# Nanobody substitutions against an Acinetobacter surface-adhesin protein E-like domain

The target was the surface-adhesin protein E-like domain-containing protein from Acinetobacter.

Target sequence: MFKKLLLSLLVAVPVIAQAEWLELLTDNEYTSYIDPERTVSTSPSLQQAETWIKMVIHTDLSKDGLSVGDHKMVKFKFKCNSNEMGLAAMYFYKKTGQMIDSYVPSYVDYEAVIPESKGEMVTYVVCDSLYGEHQE

Starting nanobody, numbered sequentially along the chain: QVQLQESGGGLVQPGGSLRLSCAASGFTFSDRNMYWVRQAPEKGLEWVSTITHDSSKIYYKDSVKGRFTVSRDNAKNTLYLQMNSLKPEDAAQYYCARGLLPKGGSGYRGQGTQVTVSS

Computed backbone of the complex, before any changes:
């Protein structure tokens, strides 16, 4: 029935409901997570993709009205063949889950991924996960 | 059929070093980019490092950059993680993985090896 559940109390930590998010990076303000279930191919033949990044505030920055635990959900699109990415949407949430603002640009401004940037790492994770047999 | 087996974990003091190994079988190791991920108690899964199939590109999470070095030996089907200047926040179960975003779960990683850092 549930024999495995008695093996470790730590395995049943509520984080498992969030275990599908992968923590990618932390800067001085945010910890960023990628959603594997929303990392999808949008055009296999052109090797295009999109994903959602959850950015959670871990250090309260004065002046902007956001608090520790508030987050944004950022949709990125990718052209994996040309190593380009662009912002598609951004949604702002209180830690309670209430959405309080959004930014949805009228077009996705694709830009070349800058070497050694945070964008390079995100783009690599997305593109390799979806098209990882590519011999680049 | 695919097997990934991590080893080399243990107890060290802050500032100490450990070298983790990951033995791979059941797939063509030299064709696959490989990953280190970790999970601390009460935390979710965290990416640590990536190395391409030919070692031509290597990426680190900022918190470990300069302290950790990933490498691979394709002739031995083995992935390595050299961990120097270990900190209490590095304590975790460490896993090697064949993919960061496996659908439906963790089918692309081994059982892990425990790293404990205590003074």
């Amino acid at each position: 029935m549930f024999k495995k559940l008695l093996l470790s109390l730590l395995v049943a930590v509520p984080v498992i409901a969030q275990a599908e998010w992968l923590e990618l990076l932390t800067d001085n303000e945010y910890t960023s997570y990628i959603d594997p279930e929303r990392t999808v191919s949008t055009s296999p033949s052109l090797q295009q993709a999109e994903t959602w990044i959850k950015m959670v505030i871990h250090t309260d920055l004065s002046k902007d009205g956001l608090s520790v635990g508030d987050h944004k959900m950022v949709k990125f699109k990718f052209k994996c063949n040309s190593n380009e990415m662009g912002l598609a949407a951004m949604y702002f949430y209180k830690k309670t889950g209430q959405m309080i603002d959004s930014y949805v640009p009228s077009y996705v401004d694709y830009e070349a991924v800058i070497p050694e940037s945070k964008g390079e790492m995100v783009t690599y994770v997305v593109c390799d996960s979806l098209y990882g047999e590519h011999q680049e | 059929q695919v097997q990934l087996q991590e080893s080399g974990g243990g107890l060290v003091q802050p500032g100490g070093s450990l070298r983790l190994s990951c033995a791979a079988s059941g797939f063509t190791f030299s064709d696959r980019n490989m990953y280190w991920v970790r999970q601390a108690p009460e935390k979710g899964l965290e990416w640590v490092s990536t190395i391409t199939h030919d070692s031509s590109k290597i990426y680190y999470k900022d918190s470990v950059k300069g302290r950790f070095t990933v490498s691979r030996d394709n002739a031995k089907n083995t992935l390595y993680l050299q961990m120097n200047s270990l900190k209490p926040e590095d304590a975790a179960q460490y896993y090697c993985a064949r993919g960061l975003l496996p659908k439906g779960g963790s089918g692309y990683r081994g059982q892990g090896t425990q790293v404990t850092v205590s003074s």

All structures and outcomes here were predicted by a model, and none was measured in an experiment.

## Y35→R

With Y35→R in CDR1, the variant ranked far lower than the starting design, which served as the template. The tyrosine had formed a hydrogen bond with target D128. Arginine might seem a natural partner for an aspartate, but the variant could not be placed reliably on the target. The site probably suited a rigid ring carrying a hydroxyl better than a long, flexible cation.

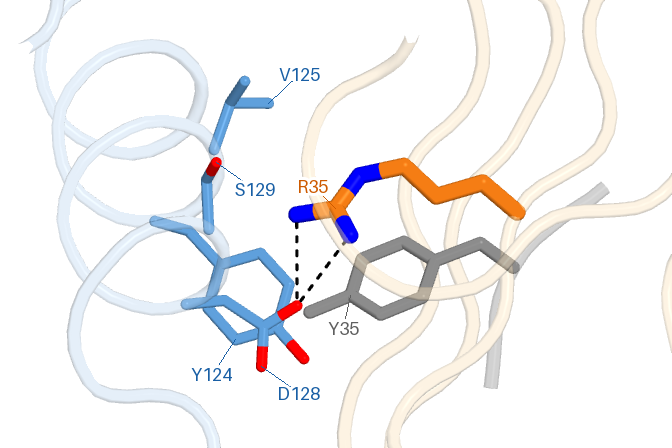
Y35→R, with the old side chain in gray, the new one in orange, and target Y124, V125, D128 and S129 in blue. In every panel, a dashed line is a polar contact in that particular model; a bond that most other predictions lack is treated as absent in the text.

## G104→E

Predicted affinity was about the same after G104→E in CDR3. The binder shifted on the target, but neither glycine nor glutamate held a consistent contact, so the added charge apparently had nothing to act on.

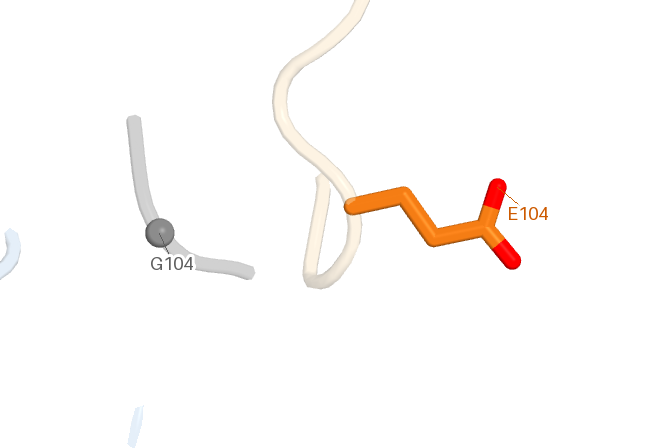
G104→E, with the old binder laid onto the new pose and no target residue near enough to draw.

## L101→Q

The CDR3 substitution L101→Q came out level with the template. Leucine had rested against target I34, P36, T39, V125 and S129. In a shifted pose, glutamine stayed against P36 and hydrogen-bonded to the backbone of P36 and T39. Binder Y59 also reached target M121, and binder P102 met target E37. These additions may have offset the lost nonpolar packing.

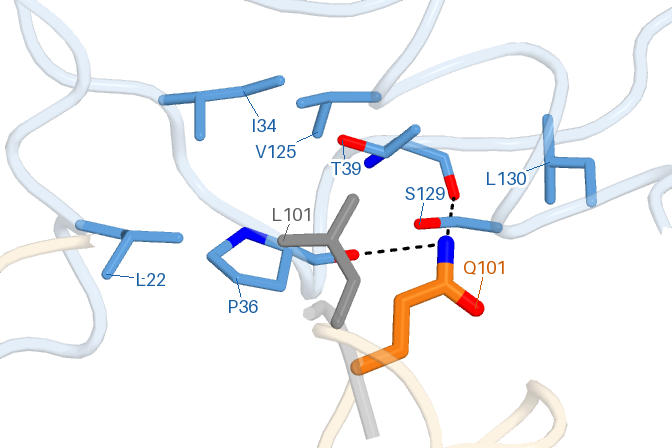
L101→Q among target I34, P36, T39, V125 and S129.

## T50→W

T50→W in CDR2 left the ranking essentially unchanged. Threonine had lain against target Y124, and the larger tryptophan covered M121 as well. Elsewhere, binder W47 gained a hydrogen bond to the backbone of target L24, and binder H53 met target H134. There seemed to be room for an indole, but the extra contacts brought no advantage, and threonine stayed.

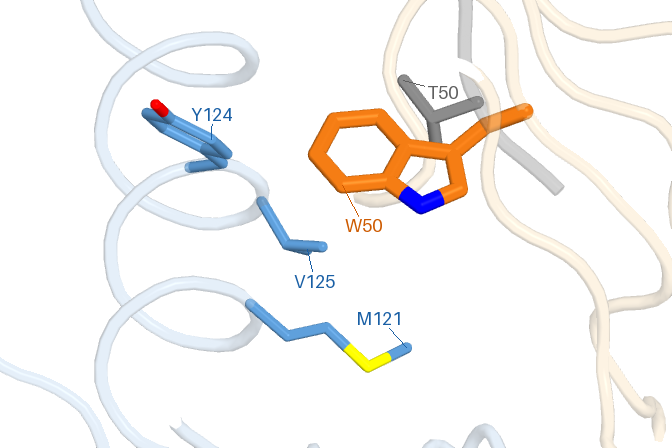
T50→W beside target M121, Y124 and V125.

## L100→R

L100→R in CDR3 gave a much poorer predicted binder. Leucine had sat against target L22 and V125, whereas the arginine variant had no dependable binding mode. Placing a charged group against those aliphatic side chains probably meant stripping away its water with little in return.

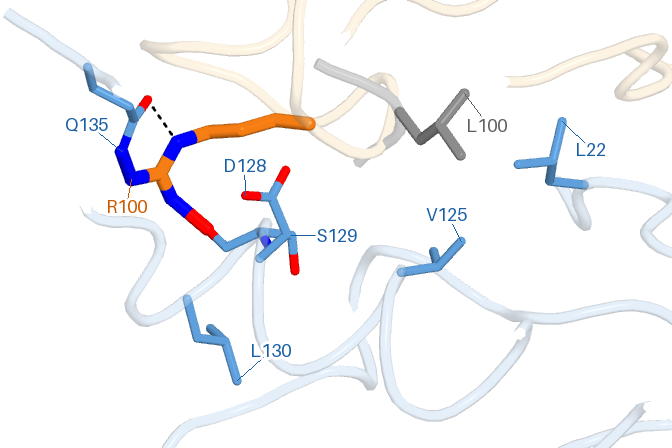
L100→R with target L22, V125, D128 and S129.

## L101→Y

The L101→Y variant was neither superior nor inferior by the score. Tyrosine kept leucine's contacts with target P36 and S129 but gave up I34, T39 and V125. This suggested that the full reach of the leucine was dispensable here.

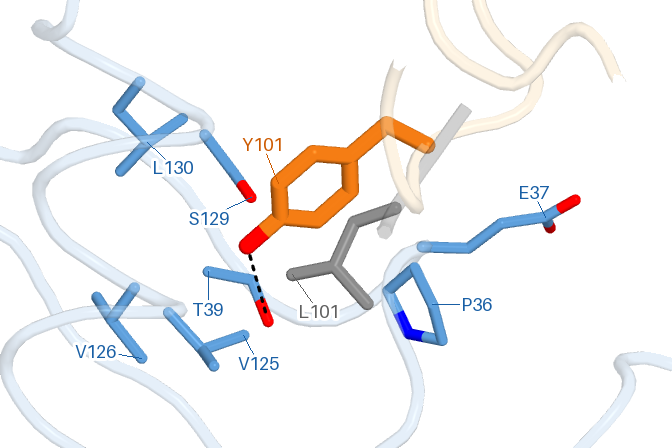
L101→Y near target P36, T39, V125 and S129.

## L100→W

L100→W ranked about even with the template. Tryptophan preserved the packing against target L22 and V125, extended to I34 and P36, and hydrogen-bonded to S129. However, binder N33 lost its hydrogen bond to target Y124, and binder L101 lost touch with target V125. The gains and losses plausibly cancelled, and leucine was retained.

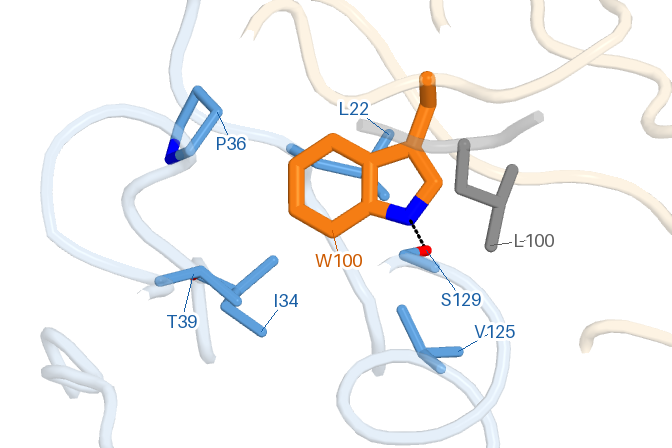
L100→W among target L22, I34, P36, V125 and S129.

## L100→Y

With L100→Y, the design came out behind in the prediction. No trustworthy pose emerged to show what became of leucine's contacts with target L22 and V125. Size alone was an unlikely cause, since tryptophan had been tolerated. The shape of tyrosine or the placement of its hydroxyl may have suited this nonpolar spot poorly.

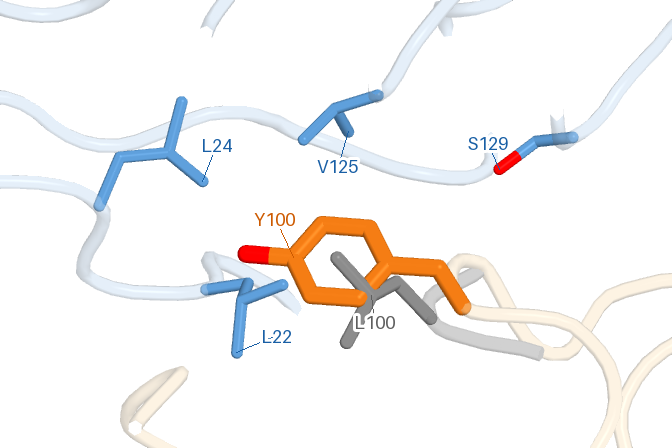
L100→Y with target L22, L24, V125 and S129.

## L101→G

Predicted affinity was lower for L101→G. The substitution removed the side chain that had spanned target I34, P36, T39, V125 and S129, and the modelled complex became uncertain. Since glutamine and tyrosine had managed with less packing, the cause may have been the complete absence of a side chain, or the flexibility that glycine adds to a loop.

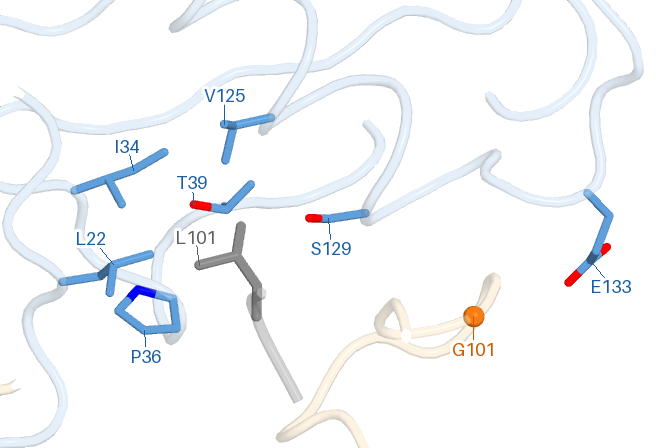
L101→G laid onto the earlier design's pose, with target I34, P36, T39, V125 and S129.

## L101→A

L101→A was about as good a predicted binder as the template, which was still the starting design. Of leucine's partners, alanine only grazed target P36 and S129. The pose moved, bringing binder D31 near the like-charged target E133. That a methyl group sufficed hinted that glycine's problem had been backbone freedom more than lost bulk.

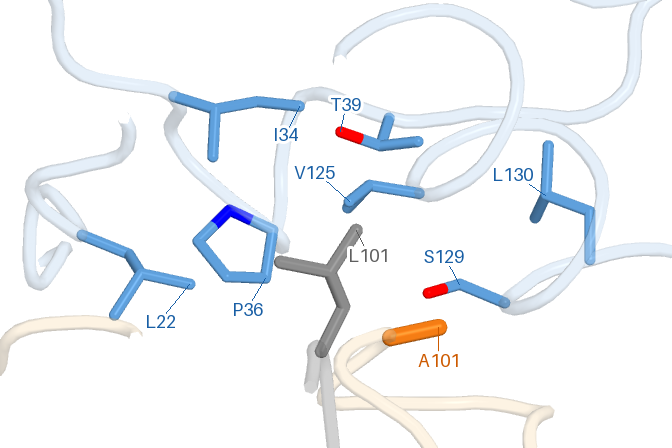
L101→A near target I34, P36, T39, V125 and S129.

## T52→S

T52→S in CDR2 ranked higher, and this variant became the template. Threonine had pressed against target Y124, while serine, which keeps the hydroxyl but lacks the methyl, only brushed it. Less crowding beside the ring was one possibility, but the contacts alone did not explain the gain.

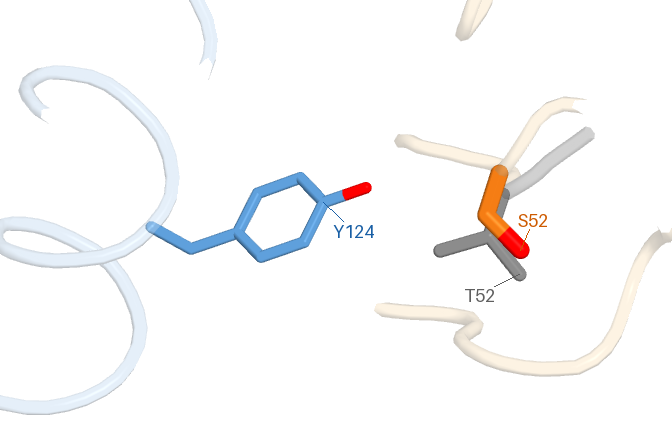
T52→S beside target Y124.

## L101→H

On the template carrying S52, L101→H was inferior by the score. Leucine had contacted target P36, T39, V125 and S129 in this background, but histidine kept only P36, and the binder shifted. Lost packing could hardly be the whole reason, given the alanine result. The polar ring may have fitted awkwardly, although the change of template limited that comparison.

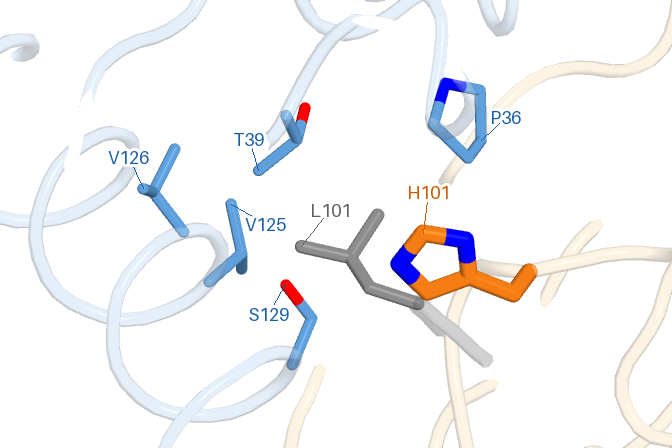
L101→H with target P36, T39, V125, V126 and S129.

## D31→R

D31→R in CDR1 came out ahead in the prediction and joined T52→S in the template. Aspartate had touched only target H134. Arginine lay along E133, H134 and E136, and its backbone hydrogen-bonded to that of H134. No salt bridge appeared, but exchanging a negative charge for a positive one probably suited this acidic end of the target chain.

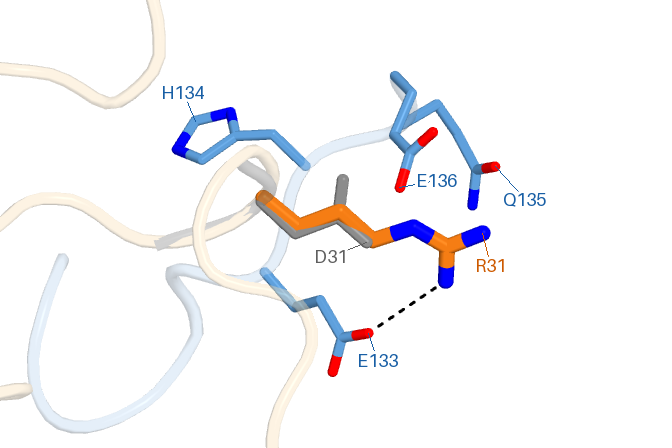
D31→R, with the old binder laid onto the new pose, beside target E133, H134, Q135 and E136.

## K103→V

The ranking hardly moved with K103→V in CDR3. Lysine had leaned against target E37, whereas valine settled against P36, S129 and L130. Trading an acidic neighbour for a more nonpolar patch appeared to be an even exchange, and the template kept its lysine.

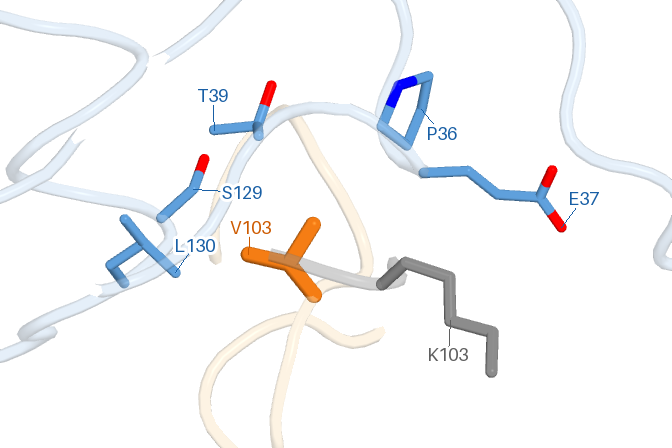
K103→V among target P36, E37, T39, S129 and L130.

## G99→I

G99→I in CDR3 produced a better predicted binder and was carried into the template. Glycine had made no lasting contact, while isoleucine rested against target S129. Binder W47 also gained packing with target L22, binder K57 met target Y124, and binder K103 hydrogen-bonded to the backbone of target T39. A beta-branched residue restricts the backbone far more than glycine does, so it may have steadied the loop and helped seat the wider interface.

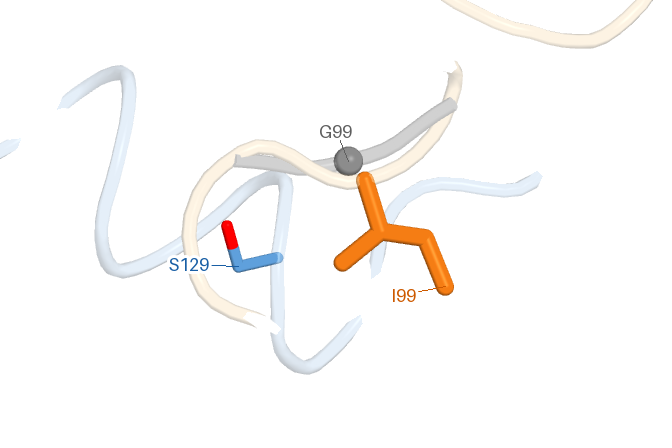
G99→I beside target S129.

## G104→R

G104→R left predicted affinity about where it was and was not adopted. In this template, glycine's backbone had hydrogen-bonded to target E37. Arginine kept that bond, packed against E37 and added a salt bridge to target E20. Surface salt bridges often barely repay the cost of shedding water and ordering a long side chain, which may have applied here.

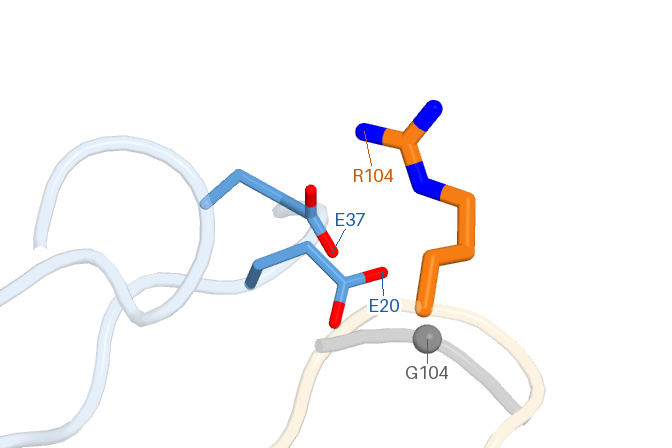
G104→R with target E20 and E37.

## The final design and what the predictions favored

The best design was D31→R/T52→S/G99→I, which ranked far higher than the start.

Final sequence: QVQLQESGGGLVQPGGSLRLSCAASGFTFSRRNMYWVRQAPEKGLEWVSTISHDSSKIYYKDSVKGRFTVSRDNAKNTLYLQMNSLKPEDAAQYYCARILLPKGGSGYRGQGTQVTVSS

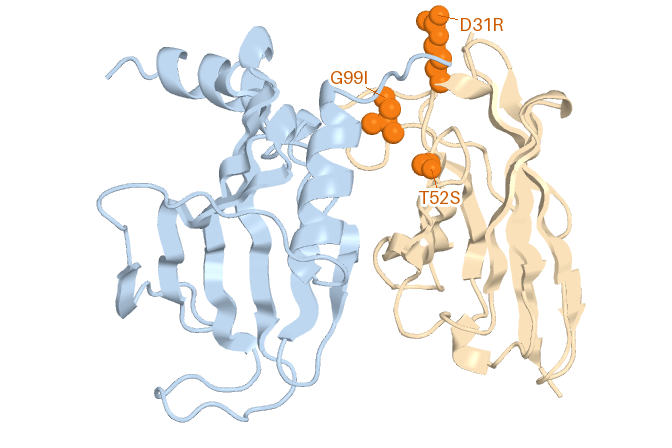
The whole final complex, with the target in pale blue, the binder in pale orange, and the side chains of D31→R/T52→S/G99→I as orange spheres.

The final interface was predicted with confidence, and the framework supplied a substantial part of it. Binder L45 and W47 formed backbone hydrogen bonds with target E23, and between them covered target L22, L24 and M121. Binder K61 and D62 made salt bridges with target E23 and K118, respectively. Target Y124 was surrounded by binder N33, T50, K57 and Y59, while target D128 took hydrogen bonds from binder N33 and Y35. Of these binder positions, only 35 and 50 were varied, so the roles of the others rested on the modelled structure alone.

In the binder's CDR1 and CDR2, the predictions favored tyrosine at 35, the small serine at 52, and arginine over aspartate at 31. The contacts of R31 with the target's acidic end were not among those in the final complex, so its exact role remained uncertain. In CDR3, they favored isoleucine over glycine at 99 and a hydrophobic leucine or tryptophan at 100, facing target L22 and V125. Position 101 was more tolerant than its broad packing suggested, accepting glutamine, tyrosine and alanine in place of leucine.

The predictions weighed most heavily against arginine at binder positions 35 and 100, and also against tyrosine at 100 and glycine or histidine at 101. Added contacts alone were a poor guide, since tryptophan at 50, valine at 103 and arginine at 104 all found new partners without raising predicted affinity.